# A nanobody against NAD(P)H-hydrate epimerase

The target is NAD(P)H-hydrate epimerase from Planctomycetota, or possibly one domain of it.

Target sequence: MKLTREQVRDVDRIAIEEYGLPGIVLMENAGRNTAHLLLEQEPLQTVTICCGKGNNGGDGYVIARHLLNHGYSVKVLLFADPSELMGDAAINFGVLKKMNADITTFPTADEVTDEKLKPLLSGSDWIVDALLGTGTRGELREPFPIIINAINKCDAKVLAVDLPSGLDCNTGEVLGTAVQANITATFVAEKAGFEAESARDVLGEVRVVDIGAPLEIVDRVTQENR

Starting nanobody: EVQLVESGGGVVQPGGSLRLSCAASGFTFSRYWMSWVRQAPGKGPEWVSSIRRSGKRKLYADSVKGRFTISRDNSKNTLYLQMNSLRPEDTALYYCARDALFFSSGSNRIYLAHSSQGTLVTVSS

Structure prediction before any mutation:
Amino acid sequence: MKLTREQVRDVDRIAIEEYGLPGIVLMENAGRNTAHLLLEQEPLQTVTICCGKGNNGGDGYVIARHLLNHGYSVKVLLFADPSELMGDAAINFGVLKKMNADITTFPTADEVTDEKLKPLLSGSDWIVDALLGTGTRGELREPFPIIINAINKCDAKVLAVDLPSGLDCNTGEVLGTAVQANITATFVAEKAGFEAESARDVLGEVRVVDIGAPLEIVDRVTQENR
Amino acid sequence: EVQLVESGGGVVQPGGSLRLSCAASGFTFSRYWMSWVRQAPGKGPEWVSSIRRSGKRKLYADSVKGRFTISRDNSKNTLYLQMNSLRPEDTALYYCARDALFFSSGSNRIYLAHSSQGTLVTVSS
Repeated sequence: MKLTREQVRDVDRIAIEEYGLPGIVLMENAGRNTAHLLLEQEPLQTVTICCGKGNNGGDGYVIARHLLNHGYSVKVLLFADPSELMGDAAINFGVLKKMNADITTFPTADEVTDEKLKPLLSGSDWIVDALLGTGTRGELREPFPIIINAINKCDAKVLAVDLPSGLDCNTGEVLGTAVQANITATFVAEKAGFEAESARDVLGEVRVVDIGAPLEIVDRVTQENR
Repeated sequence: EVQLVESGGGVVQPGGSLRLSCAASGFTFSRYWMSWVRQAPGKGPEWVSSIRRSGKRKLYADSVKGRFTISRDNSKNTLYLQMNSLRPEDTALYYCARDALFFSSGSNRIYLAHSSQGTLVTVSS
């Protein structure tokens, strides 16, 4: 029913390694189907997408591309050195670069300040939280608390990719601070931590987004961890 | 426990005015967009207006723009809708909503996470 960090990792691993479904296809489905949730919203004119360096950020680049293709105003904020991007995330970031998308980068943590974030985040209808995924636990490292708190101060609706950044997906604990989402677009299944009261305060409306993994893999992972 | 209580509806002639109120409790009102949604007899829900957290930005459906004004008082946890130049097609049950969201995967396009009674507005001669 609900999946842990370990179970979601196994779904991805089995789909890629045993079934040969390339990870970039899963990322494309995740980002495209998440973008379609936003395309249904009214009003939707301007979107800022906040990306970390991992695959959660990779989903953010896919979302950006689809929104741009539908004619929306999109800004992408990358909180990492672009040279550190790898794999599927690097591929999708590269596509945005070729499109001459509006990208602002913060290569190091000390470049991330409220003064720099406020003008970049203000004025948006929606902010997309693509900062941190299911791997997050323990204490949040700089600069993530600054970024999360800046998002929470904005007069915009927020979509969280997979789960609100700052939430532990297994326990539902808020790790100092967490993004307060209006929609959480979670992949494959709801996470075990979504049952917690602390998680309910930040999740908003939870929608399970199909990434195209064969359903038999999800069933298998659930039965093996009973 | 989230509670939203609408009031201010009634019967009014075309061209008239009404002011709706929504008293909110059970959550931090100032942290949420608030919306008005209406449902005419025999029709699905229709988004009317939204107001952002601070009240600085306001959004309206084309059908009501220029006639309706949304506002909020975060110190009183209250949402308002001033309705002027009312028309018979404005006749509906009016609901306030926290984060009115739009999804095409259900029988209704608009998702309302918390149910309420609404307040009936009837515009007739």

Numbering is sequential along each chain and follows no antibody scheme. The target site includes a helix and adjoining loop (L37 to L44), strand residues W126, K157, I183, E205 and R207, and loops carrying D125, C154 to A156, Q180 and N182.

At the start, the nanobody's W33 lies against target P43, A156 and K157, while R52, R53 and S54 in its second binding loop, CDR2, gather around target D155. In CDR3, D99 hydrogen-bonds to target N182, F102 rests on target Q41 and E42, F103 covers target L37, I183, E205 and R207, and Y111 meets target E205.

All structures and changes in binding described here are computed predictions, with nothing measured in the lab. Each mutant is made from and compared with the template, meaning the best design so far.

1. Q: What does F103->W do in the middle of the binder's CDR3? A: The mutant is predicted to bind more weakly. The phenyl ring lies on target L37, I183, E205 and R207, whereas the tryptophan mutant cannot be placed reliably. The larger ring may be hard to seat in this particular template, though no new contacts are available to confirm that. The template is unchanged.

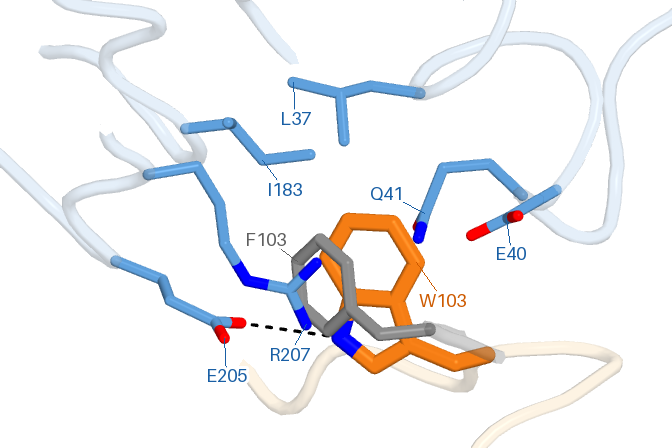
Binder F103->W near target L37, I183, E205 and R207, with the old side chain gray, the new one orange and target residues blue. These views use one predicted model apiece and draw its polar contacts as dashes; the text goes by what most predictions agree on, which may be fewer bonds.

2. Q: How does D99->N, at the start of CDR3, fare? A: It is predicted to bind more weakly and is dropped. Aspartate hydrogen-bonds to target N182, and with asparagine the complex has no dependable arrangement. Since asparagine is nearly the same size and can still form hydrogen bonds, the negative charge probably matters here.

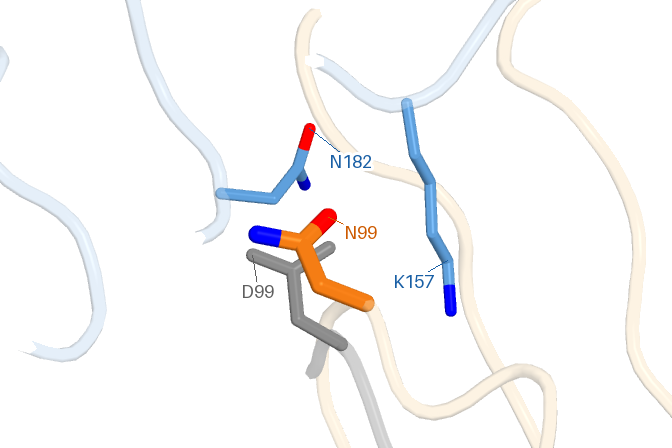
Binder D99->N, overlaid on the template's pose, beside target K157 and N182.

3. Q: What follows from three CDR3 replacements, F102->L/S105->G/Y111->T? A: Weaker binding is predicted, so the template stands. F102 lies against target Q41 and E42, S105 only grazes target R207, and Y111 both leans on and hydrogen-bonds to target E205. The mutant's placement is uncertain. Losing two aromatic rings could shrink the interface, and glycine could loosen the loop, but these effects cannot be separated.

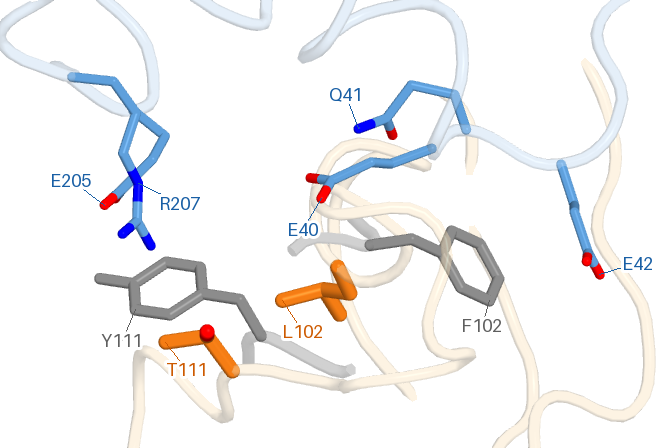
Binder F102->L/Y111->T on the template's pose, with target Q41, E42, E205 and R207.

4. Q: What about R52->M/R57->K/S105->T, spanning CDR2 and CDR3? A: This mutant is predicted to bind more weakly and is set aside. R52 forms a salt bridge with target D125 and hydrogen bonds to the target backbone at S124 and D155, while R57 and S105 make only glancing contact. No convincing binding mode emerges for the mutant. Methionine may be too nonpolar for these surroundings, although either other replacement could contribute.

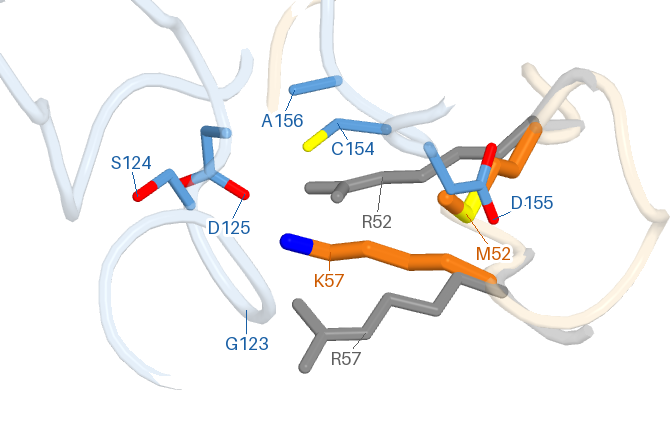
Binder R52->M/R57->K, superimposed on the template's pose, near target S124, D125 and D155.

5. Q: What happens with a smaller polar residue in CDR3, D99->S? A: The nanobody is predicted to bind more weakly, and D99 stays. Serine may be too short to reproduce the hydrogen bond to target N182, but the mutant's contacts are unresolved. Serine and asparagine both remove the carboxylate, which strengthens the inference that this group is useful.

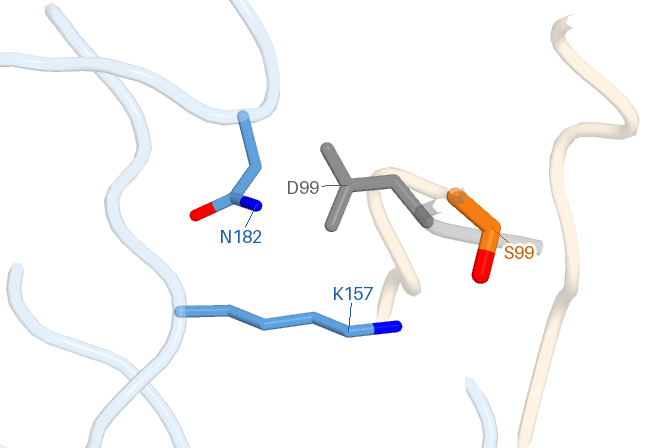
Binder D99->S on the template's pose, with target K157 and N182.

6. Q: How does W33->F in CDR1 compare with the template? A: It is predicted to bind more weakly and is not kept. Tryptophan spreads across target P43, A156 and K157, while the phenylalanine mutant finds no well-defined position. A single ring offers less surface and lacks the indole NH, and either loss could matter.

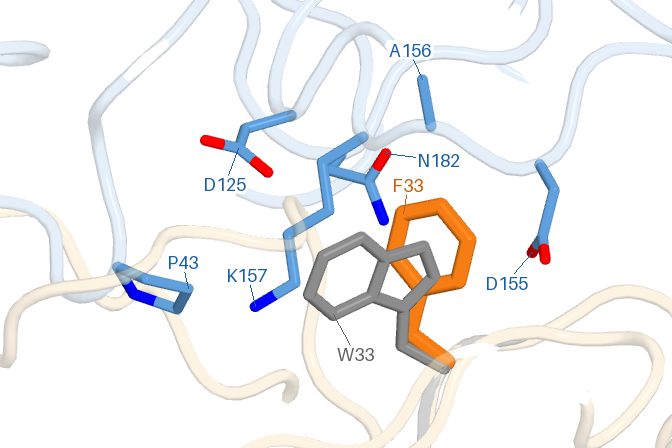
Binder W33->F, overlaid on the template's pose, near target P43, D155, A156 and K157.

7. Q: What is the effect of R53->K in CDR2? A: The mutant is predicted to bind far more tightly and becomes the template. Lysine retains the hydrogen bonds to target C154 and D155, adds one to the backbone of target A156, and settles against C154 and D155. Its compact ammonium group plausibly fits this loop's carbonyls better than arginine's broad guanidinium. Binder W33 and S54 also gain hydrogen bonds to target D155, and D99 gains a salt bridge with target K157. These gains appear to outweigh the lost hydrogen bonds from R31 to target Q180 and from R52 to the D155 backbone, along with F102's lost contact with target E42.

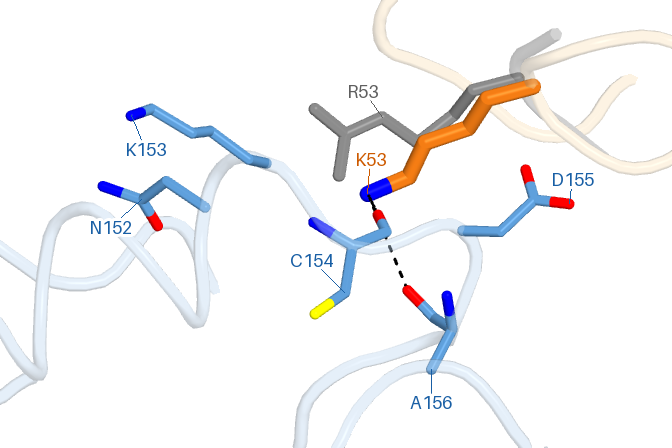
Binder R53->K beside target C154, D155 and A156.

8. Q: What does K53->A/F102->W/Y111->W, in CDR2 and CDR3, produce? A: Much weaker binding is predicted, and the template remains. Alanine cannot make lysine's side-chain bonds to the target backbone at C154 and A156, and the residues that face target Q41 and E205 both grow bulkier. Losing lysine is a reasonable suspect, but with three replacements and no trustworthy structure the cause stays open.

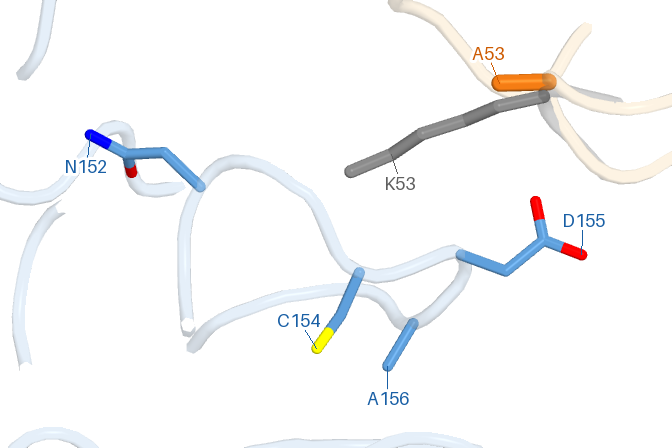
Binder K53->A on the template's pose, near target C154, D155 and A156.

9. Q: How does F103->W behave in CDR3 now that K53 is present? A: It is predicted to bind far more weakly and is discarded. Phenylalanine still covers target L37, I183, E205 and R207 in the template, and the tryptophan mutant again lacks a reliable placement. Lysine at 53 is apparently not enough to make this replacement acceptable.

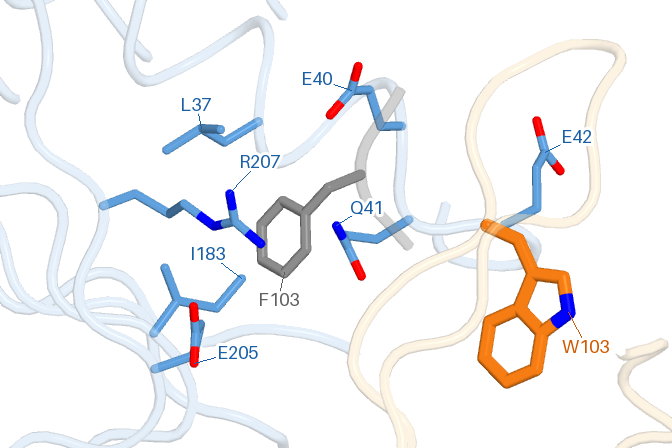
Binder F103->W, superimposed on the template's pose, among target L37, I183, E205 and R207.

10. Q: What comes of K53->I/S54->D/F103->Y, across the same two loops? A: The mutant is predicted to bind much more weakly, leaving the template as it is. Its own contacts are uncertain, but chemistry suggests three possible costs. Isoleucine cannot replace lysine's side-chain bonds to target C154 and A156. Aspartate brings a negative charge to where serine bonds with the acidic target D155. Tyrosine adds a hydroxyl at the partly nonpolar patch around target L37 and I183. None can be singled out.

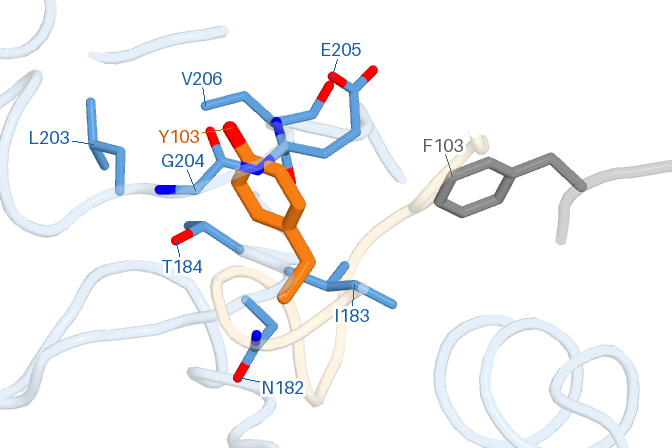
Binder F103->Y on the template's pose, with target N182, I183, G204 and E205.

11. Q: What does Y32->H do, next to W33 in CDR1? A: It is predicted to bind more weakly, so the template keeps tyrosine. Neither side chain touches the target consistently, yet binder D99 loses both its salt bridge with target K157 and its hydrogen bond to target N182. The effect is probably indirect, perhaps through the way residue 32 supports the base of CDR3.

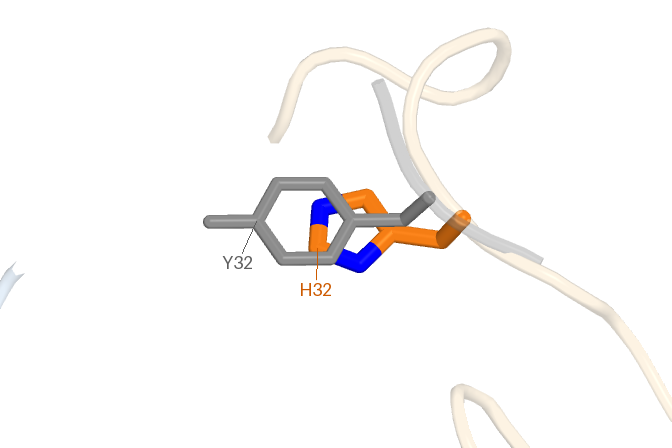
Binder Y32->H, with no target residue near enough to be drawn.

12. Q: And F103->V, an aliphatic replacement in CDR3? A: The prediction is far weaker binding, and the mutant is dropped. No credible complex is obtained with valine. Its short, branched side chain probably cannot span target L37, I183, E205 and R207 as an aromatic ring does.

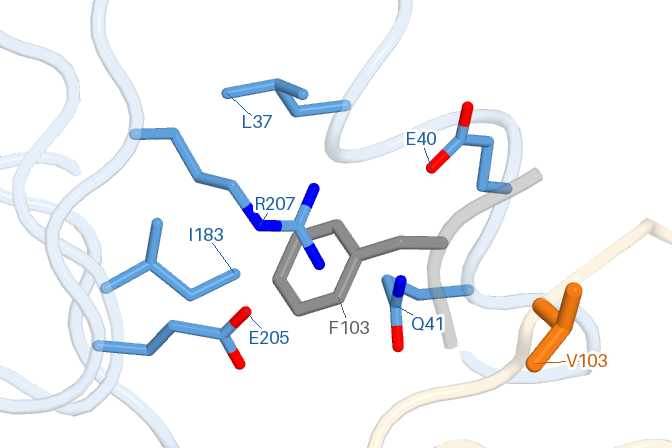
Binder F103->V near target L37, I183, E205 and R207.

13. Q: How does Y111->D, late in CDR3, turn out? A: It is predicted to bind much more weakly, and Y111 is retained. Tyrosine rests on target E205 and hydrogen-bonds to it, whereas the mutant's position is unresolved. Aspartate removes the ring and would put one acid near another, so lost packing and repulsion are both plausible causes.

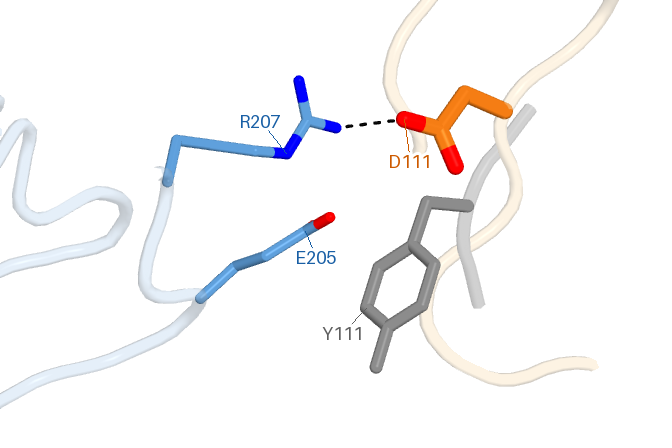
Binder Y111->D beside target E205 and R207.

14. Q: What results from R52->T in CDR2? A: The mutant is predicted to bind more tightly and takes over as template. Arginine's salt bridge with target D125 and its bond to the backbone of target S124 disappear. Threonine stays against target D155 and forms a hydrogen bond with it. Elsewhere, binder W33 gains contact with target L44, and L101 leaves target W126. A short polar residue seems to suit the D155 loop well enough to make that salt bridge dispensable.

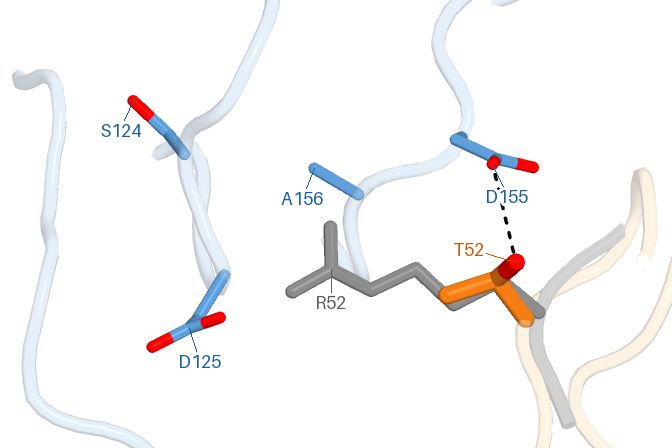
Binder R52->T with target S124, D125, D155 and A156.

15. Q: What does Y32->H/F103->W/S105->N do, in CDR1 and CDR3? A: It is predicted to bind more tightly, and all three replacements are carried forward. W103 keeps phenylalanine's partners, extends to target E40 and Q41, and hydrogen-bonds to target E205. N105 lies against target E40, where serine has no lasting contact, and H32 just brushes target Q180. Binder L101 gains contact with target N182, while D99 loses its bond to that residue and F102 stops packing against target Q41. Both Y32->H and F103->W weaken predicted binding when made alone in earlier templates, so context appears to matter. T52, N105 or the combination might make the difference, but no mutant isolates it.

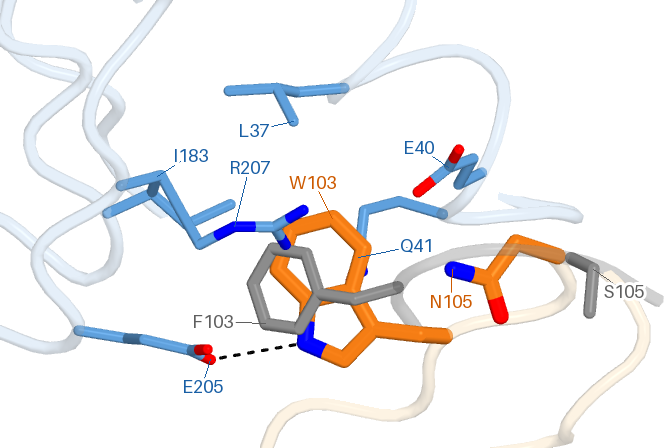
Binder F103->W/S105->N among target L37, E40, Q41, I183, E205 and R207.

The best design overall carries Y32->H/R52->T/R53->K/F103->W/S105->N. Its interface is modelled with confidence, and it is predicted to bind far more tightly than the starting nanobody.

Final sequence: EVQLVESGGGVVQPGGSLRLSCAASGFTFSRHWMSWVRQAPGKGPEWVSSITKSGKRKLYADSVKGRFTISRDNSKNTLYLQMNSLRPEDTALYYCARDALFWSNGSNRIYLAHSSQGTLVTVSS

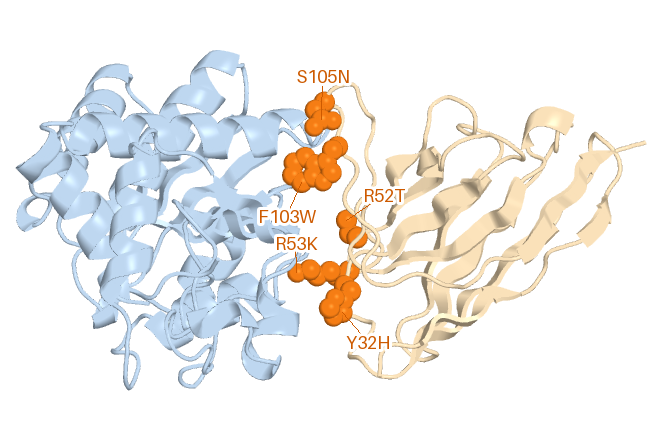
The whole final complex, with the target pale blue, the binder pale orange and side chains that differ from the start as orange spheres.

The predictions favor a binder that holds two parts of this target. At the target's C154 to A156 loop, they favor close hydrogen bonding from binder K53, the clearest single gain, supported by small polar residues at 52 and 54 and tryptophan at 33. Across target L37, I183, E205 and R207, they favor an aromatic ring at binder 103: phenylalanine in the earlier templates, or tryptophan in the final combination. Binder L101 and Y111 pack alongside, while the backbone at 102 and 104 bonds to target Q41 and E40. Aspartate is preferred to asparagine or serine at binder 99, although its contacts vary.

The predictions argue against shrinking the rings at binder 33 or 103, placing an acid at 111 opposite target E205, and making Y32->H or F103->W alone. Less certainly, because the evidence comes from combined replacements, they also discourage nonpolar residues at binder 52 or 53 and an acid at 54 facing target D155.